# Mutating a nanobody against a GFA family protein

The surface this nanobody covers is a set of strands and their neighbouring loops on a GFA family protein from Pseudomonadota. It mixes aliphatic and aromatic side chains with polar and charged ones. Nothing here has been tested at the bench: the structures and every effect on binding are computed.

Target sequence: MSIEVEGDPLGVGLCHCFACQRRTGSVFAALASFAAPYKVTGTATEYGRTGDQGAKFRFRFCPVCGTNLFHTEEGYEQSSVGVAVGAFADPSFPPPQDSVYECRRHRWVRLPPGVRTYERDPT

Starting nanobody sequence: QLQLVESGGGLVQAGGSMRLSCAASGFTDNIEIGWHRQAPGKQRELVAKIARGYTYYDDSVKGRFTISRDNTKNTVYLQMNSLKVEDTAVYYCAAGAVGTGLGFSYWGQGTQVTVSS

Residues are numbered sequentially along each chain, without an antibody numbering scheme. Each step mutates the working design, the best nanobody so far, whose three binding loops are CDR1, CDR2 and CDR3.

## Step 1: Val98→Ile

From what the model says, Val98→Ile likely has little effect on binding. Either CDR3 residue rests against target Leu10 and hydrogen-bonds through its backbone to target Ser33, so the extra carbon finds no new partner. Valine stays.

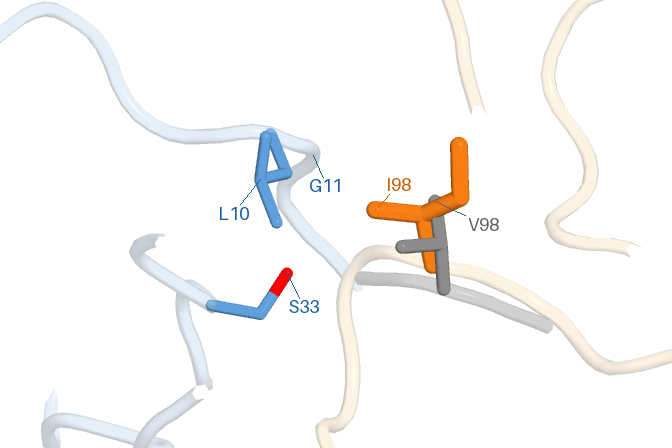
Val98→Ile beside target Leu10, Gly11 and Ser33, with the old side chain gray, the new one orange and target residues blue. Dashes in these pictures mark polar contacts in a single prediction; the description keeps to bonds found in a majority of the models.

## Step 2: Leu102→Gly

The short version for Leu102→Gly: much worse predicted binding. This CDR3 leucine nestles among target Cys15, Leu31, Phe57, Phe59 and His71, and the glycine variant cannot be placed reliably. Removing the side chain probably uncovers this largely hydrophobic patch and loosens the loop. Leucine stays.

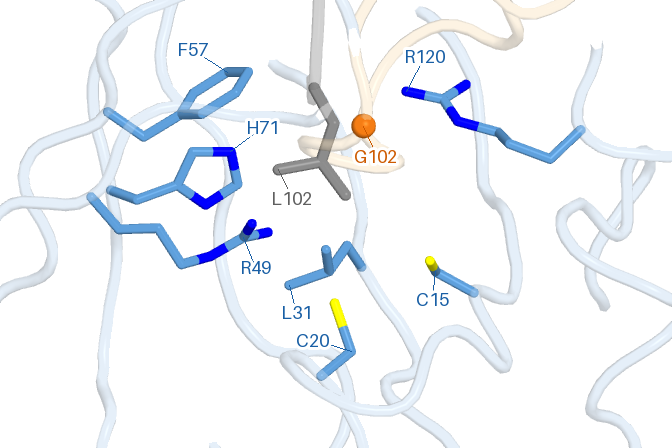
Leu102→Gly with target Cys15, Leu31, Phe57 and His71.

## Step 3: Ala97→Thr and Gly99→Tyr

As I read the prediction, Ala97→Thr with Gly99→Tyr is a loss for binding. In CDR3, Ala97 touches target Pro122, while Gly99 pairs backbone to backbone with target Ser33. The new contacts are uncertain. A tyrosine may crowd that close approach, but either mutation could be responsible, and neither is kept.

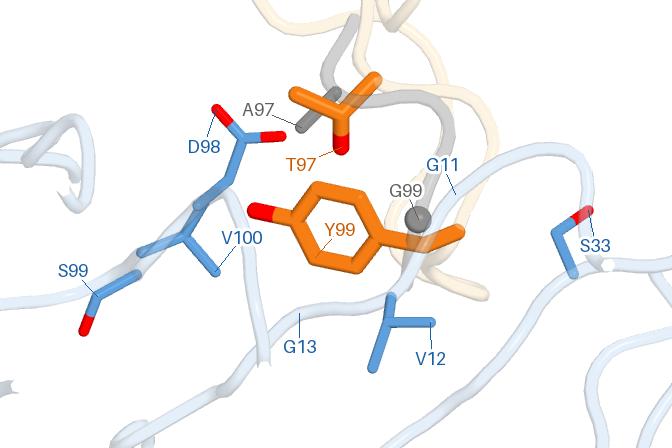
Ala97→Thr and Gly99→Tyr with target Gly11, Gly13, Ser33 and Asp98.

## Step 4: Phe104→Val

Against the working design, Phe104→Val is predicted to make a poorer binder. This CDR3 ring only grazes target Gln53 and Tyr76, and the variant has no dependable placement, so contacts do not explain the loss. Phenylalanine, which may support the loop's shape, stays.

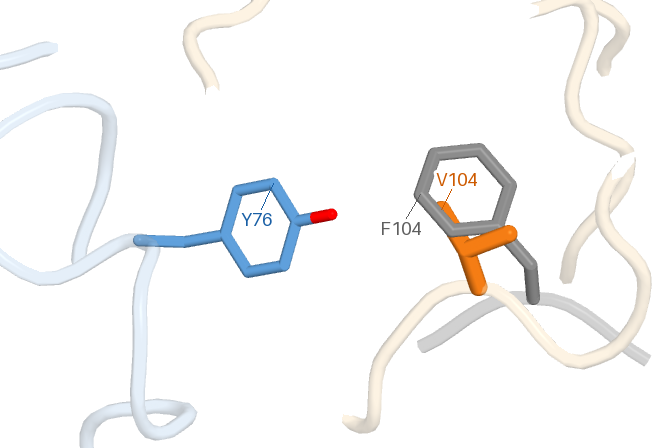
Phe104→Val beside target Tyr76.

## Step 5: Ile31→Tyr

For the Ile31→Tyr variant, modelled binding is stronger than that of the working design. This CDR1 position trades contact with target Pro122 for target Tyr118, plausibly because one aromatic ring offers a broad surface to another. Elsewhere, binder Thr28 gains a hydrogen bond to target Arg116, and binder Thr100 loses its backbone bond to target His71. Tyr31 is carried forward.

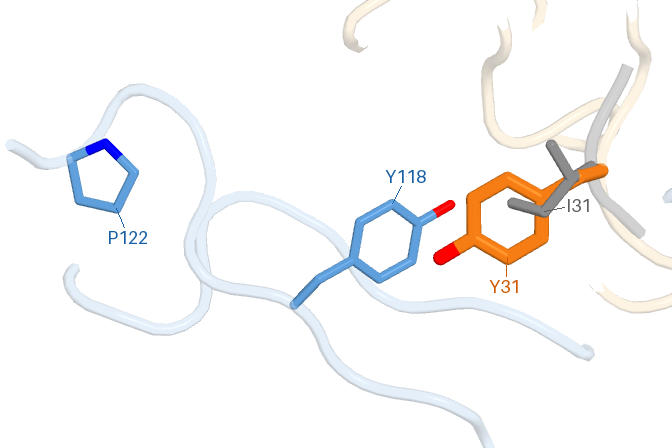
Ile31→Tyr with target Tyr118 and Pro122.

## Step 6: Val98→Ile and Thr100→Val

According to the model, Val98→Ile with Thr100→Val likely enhances binding. Binder Ile98 still meets target Leu10 but loses the backbone bond to target Ser33. Binder Val100 keeps threonine's contact with target Gly13 and adds the target's own Val100. Nearby, binder Gly99 gains a backbone pairing with target Gly13, while binder Leu102 leaves target Leu31 and His71.

Replacing threonine's hydroxyl with a methyl may suit these nonpolar neighbours. Ile98 alone made no difference in an earlier design, which points toward position 100 without proving it. Both mutations are kept.

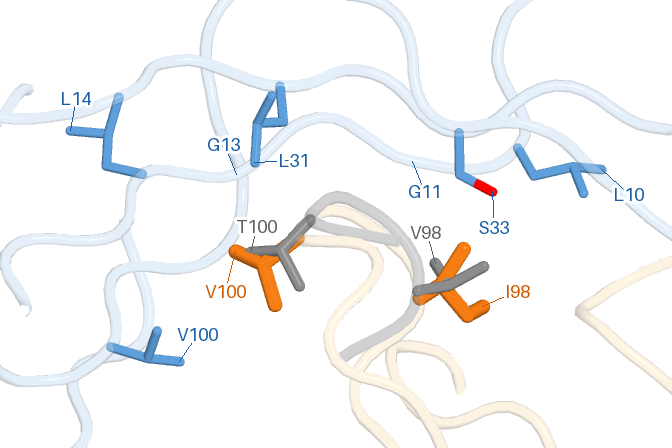
Val98→Ile and Thr100→Val with target Leu10, Gly13, Ser33 and Val100.

## Step 7: Gly99→Pro and Tyr106→Arg

Gly99→Pro with Tyr106→Arg, in brief: far worse binding is expected. Binder Gly99 pairs with target Gly13, and binder Tyr106 lies against target Pro122 and Thr123; the variant's position is unresolved. Proline lacks an amide hydrogen and restricts the backbone, so it could break the pairing, though arginine may contribute. Both are dropped.

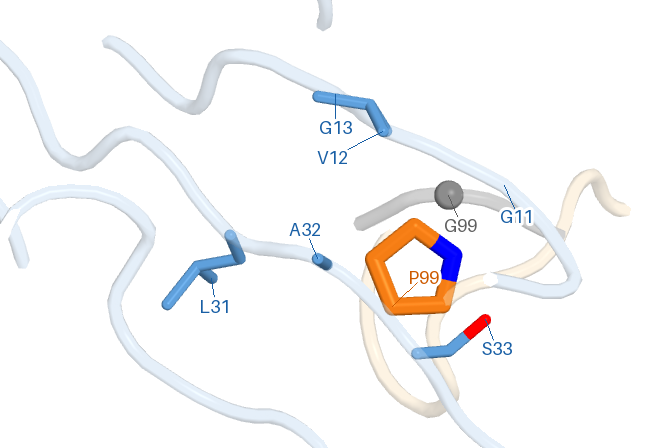
Gly99→Pro with target Val12, Gly13 and Ser33.

## Step 8: Gly101→Glu

The way I see it, Gly101→Glu is a large predicted loss for binding. This CDR3 glycine hydrogen-bonds through its backbone to target His71. Glutamate yields no trustworthy complex, perhaps because it forces bulk and charge into a tight space. Glycine stays.

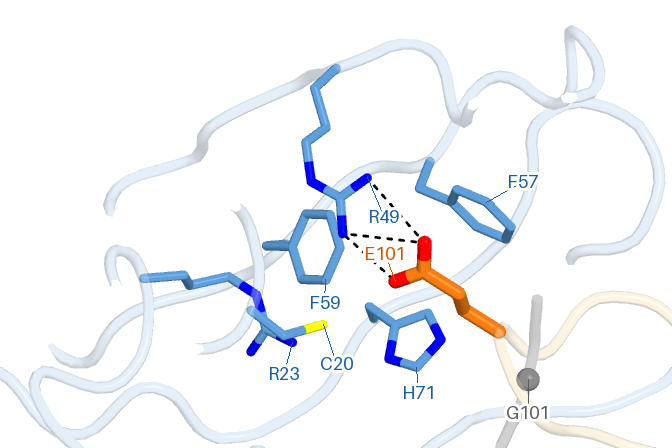
Gly101→Glu with target Arg49, Phe57, Phe59 and His71.

## Step 9: Asn30→Asp and Arg52→Ser

Asn30→Asp and Arg52→Ser are predicted to leave a far poorer binder than the working design. In CDR1, Asn30 hydrogen-bonds to target Asp98 and Tyr118; in CDR2, Arg52 bonds to the backbone of target Leu10. The model cannot settle on a new arrangement. Aspartate may repel target Asp98, and serine is probably too short to replace arginine, but the effects cannot be separated. Neither is kept.

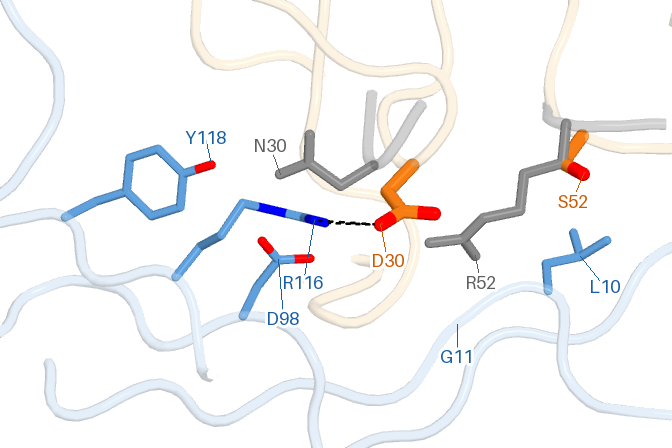
Asn30→Asp and Arg52→Ser with target Leu10, Asp98, Arg116 and Tyr118.

## Step 10: Tyr56→Leu and Ser105→Tyr

With Tyr56→Leu and Ser105→Tyr, computed binding is much weaker than that of the working design. Tyr56 in CDR2 covers target Gln78 and Ser79, and Ser105 in CDR3 touches target Pro122. The variant's contacts are unclear; losing a flat ring at one site or adding bulk at the other could each hurt. Both are dropped.

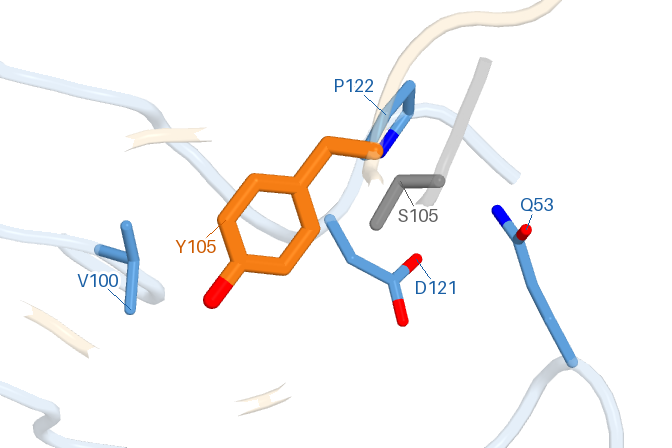
Ser105→Tyr with target Gln53, Asp121 and Pro122.

## Step 11: Val100→Tyr

The model suggests that Val100→Tyr sharply diminishes binding. The binder's valine fits against target Gly13 and Val100, whereas tyrosine gives no credible fit. A site that accepts threonine and valine is probably too small for the ring. Valine stays.

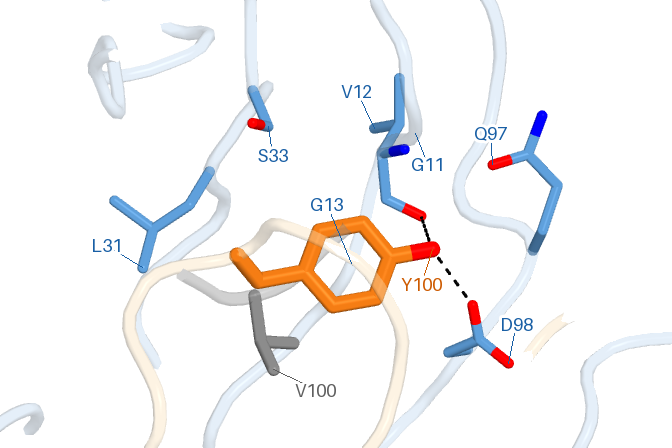
Binder Val100→Tyr with target Gly13, Leu31, Ser33 and Asp98.

## Step 12: Ala97→Leu

The short version for Ala97→Leu: much better predicted binding. The alanine by now has no steady target contact, while leucine reaches target Tyr118 and Pro122, probably filling a gap beside their rings. Binder Val100 also gains contact with target Asp98, and binder Leu102 with target Tyr101, although binder Tyr31 loses a hydrogen bond to target Tyr118. Leu97 joins the working design.

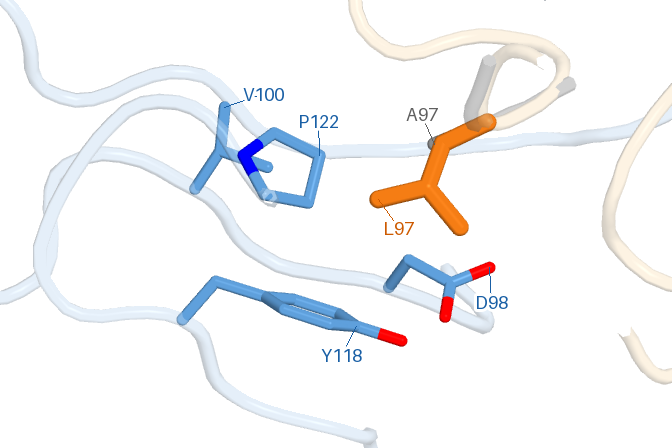
Ala97→Leu with target Asp98, Val100, Tyr118 and Pro122.

## Step 13: Ser105→Thr

On my reading of the model, Ser105→Thr is a non-event for binding. Serine's hydrogen bond to target Asp121 gives way to contact with target Gln53, and binder Tyr106 loses its bond to the backbone of target Pro122. These changes may roughly cancel. Serine stays.

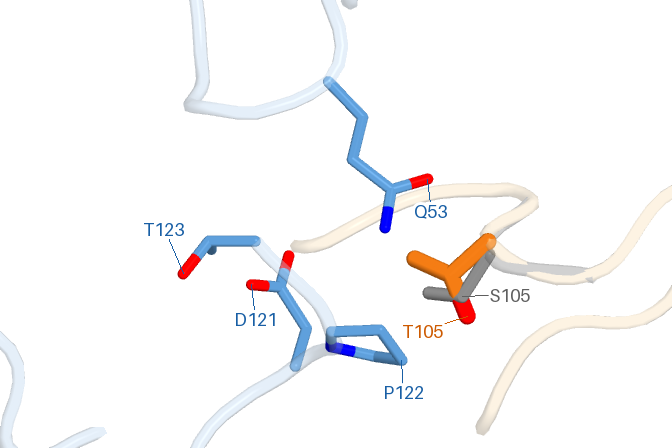
Ser105→Thr with target Gln53, Asp121 and Pro122.

## Step 14: Tyr106→Ala

Against the working design, Tyr106→Ala is predicted to leave binding about unchanged. Tyrosine lies along target Pro122 and Thr123 and hydrogen-bonds to their backbones; alanine merely brushes the latter. Contacts at a chain's end may be worth little, or gains elsewhere, such as binder Gln1 meeting target Thr123, may compensate. Tyrosine stays.

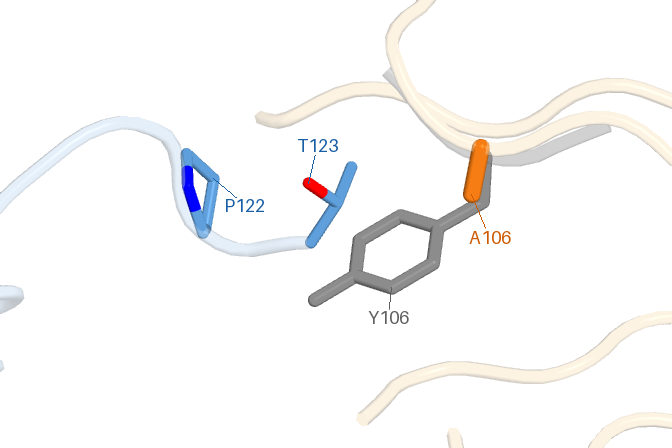
Tyr106→Ala with target Pro122 and Thr123.

## Step 15: Tyr54→Ser

For the Tyr54→Ser variant, modelled binding is on par with that of the working design. This CDR2 tyrosine leans on target Leu10 and Ala35 and bonds to the backbone of target Ser79. Serine hardly reaches the first two and loses the bond, suggesting that these contacts contribute little. The working design is unchanged.

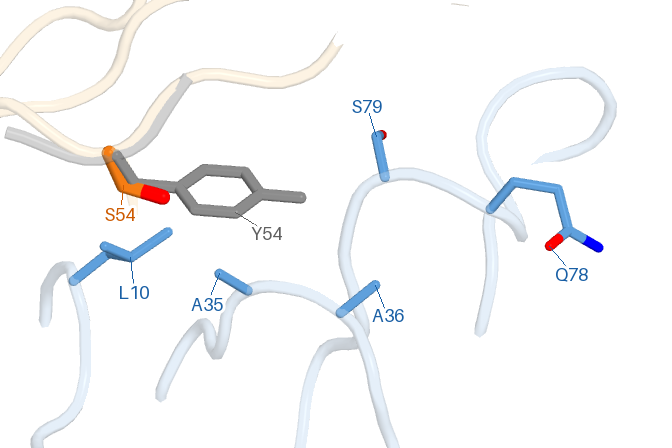
Tyr54→Ser with target Leu10, Ala35 and Ser79.

## Step 16: Gly99→Ser

From what the model says, Gly99→Ser likely diminishes binding. Serine keeps the pairing with target Gly13, touches target Gly11 and Val12, and hydrogen-bonds to target Asp98. Its neighbours gain some contacts, but binder Asn30 and Val100 lose their packing against target Asp98, and binder Ile98 leaves target Gly11. Even a small side chain may disturb the fit here, consistent with the tyrosine and proline variants. Glycine stays.

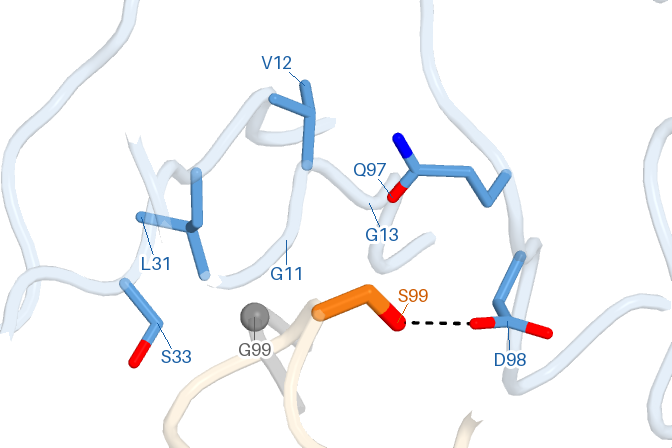
Gly99→Ser with target Gly11, Val12, Gly13 and Asp98.

## The resulting design

The best design overall comes from step 12. It carries Ile31→Tyr, Ala97→Leu, Val98→Ile and Thr100→Val, and is predicted to bind far better than the start.

Final sequence: QLQLVESGGGLVQAGGSMRLSCAASGFTDNYEIGWHRQAPGKQRELVAKIARGYTYYDDSVKGRFTISRDNTKNTVYLQMNSLKVEDTAVYYCAAGLIGVGLGFSYWGQGTQVTVSS

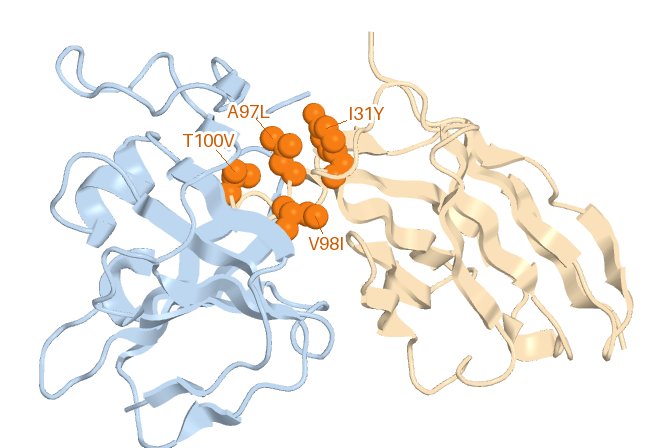
The whole final complex, with the target pale blue, the binder pale orange and the side chains that differ from the start as orange spheres.

## What this target wants from a binder

The predictions favor a CDR3 that combines fitted hydrophobic side chains with glycines. On the binder, that means leucine at 97, valine or isoleucine at 98, a compact valine at 100, and glycine at 99 and 101. Leucine is favored over glycine at 102, though it ends up with different partners, target Val100, Tyr101 and Asp121. In CDR1, tyrosine at 31 is favored when introduced, yet has no steady contact in the final complex.

Polar contacts surround this core: binder Asn30 bonds to target Asp98, and binder Arg52 to the backbone of target Leu10. Binder His36 and Lys49, never varied, bond to target Tyr76 and to target Ser79 and Ser80, respectively. The binder tolerates serine at 54, threonine at 105 or alanine at 106.

The predictions argue against a side chain at binder position 99, glutamate at 101, a large ring at 100, and trimming Leu102 or Phe104. They also disfavor Asp30 with Ser52, and Leu56 with Tyr105, although these are judged only as pairs.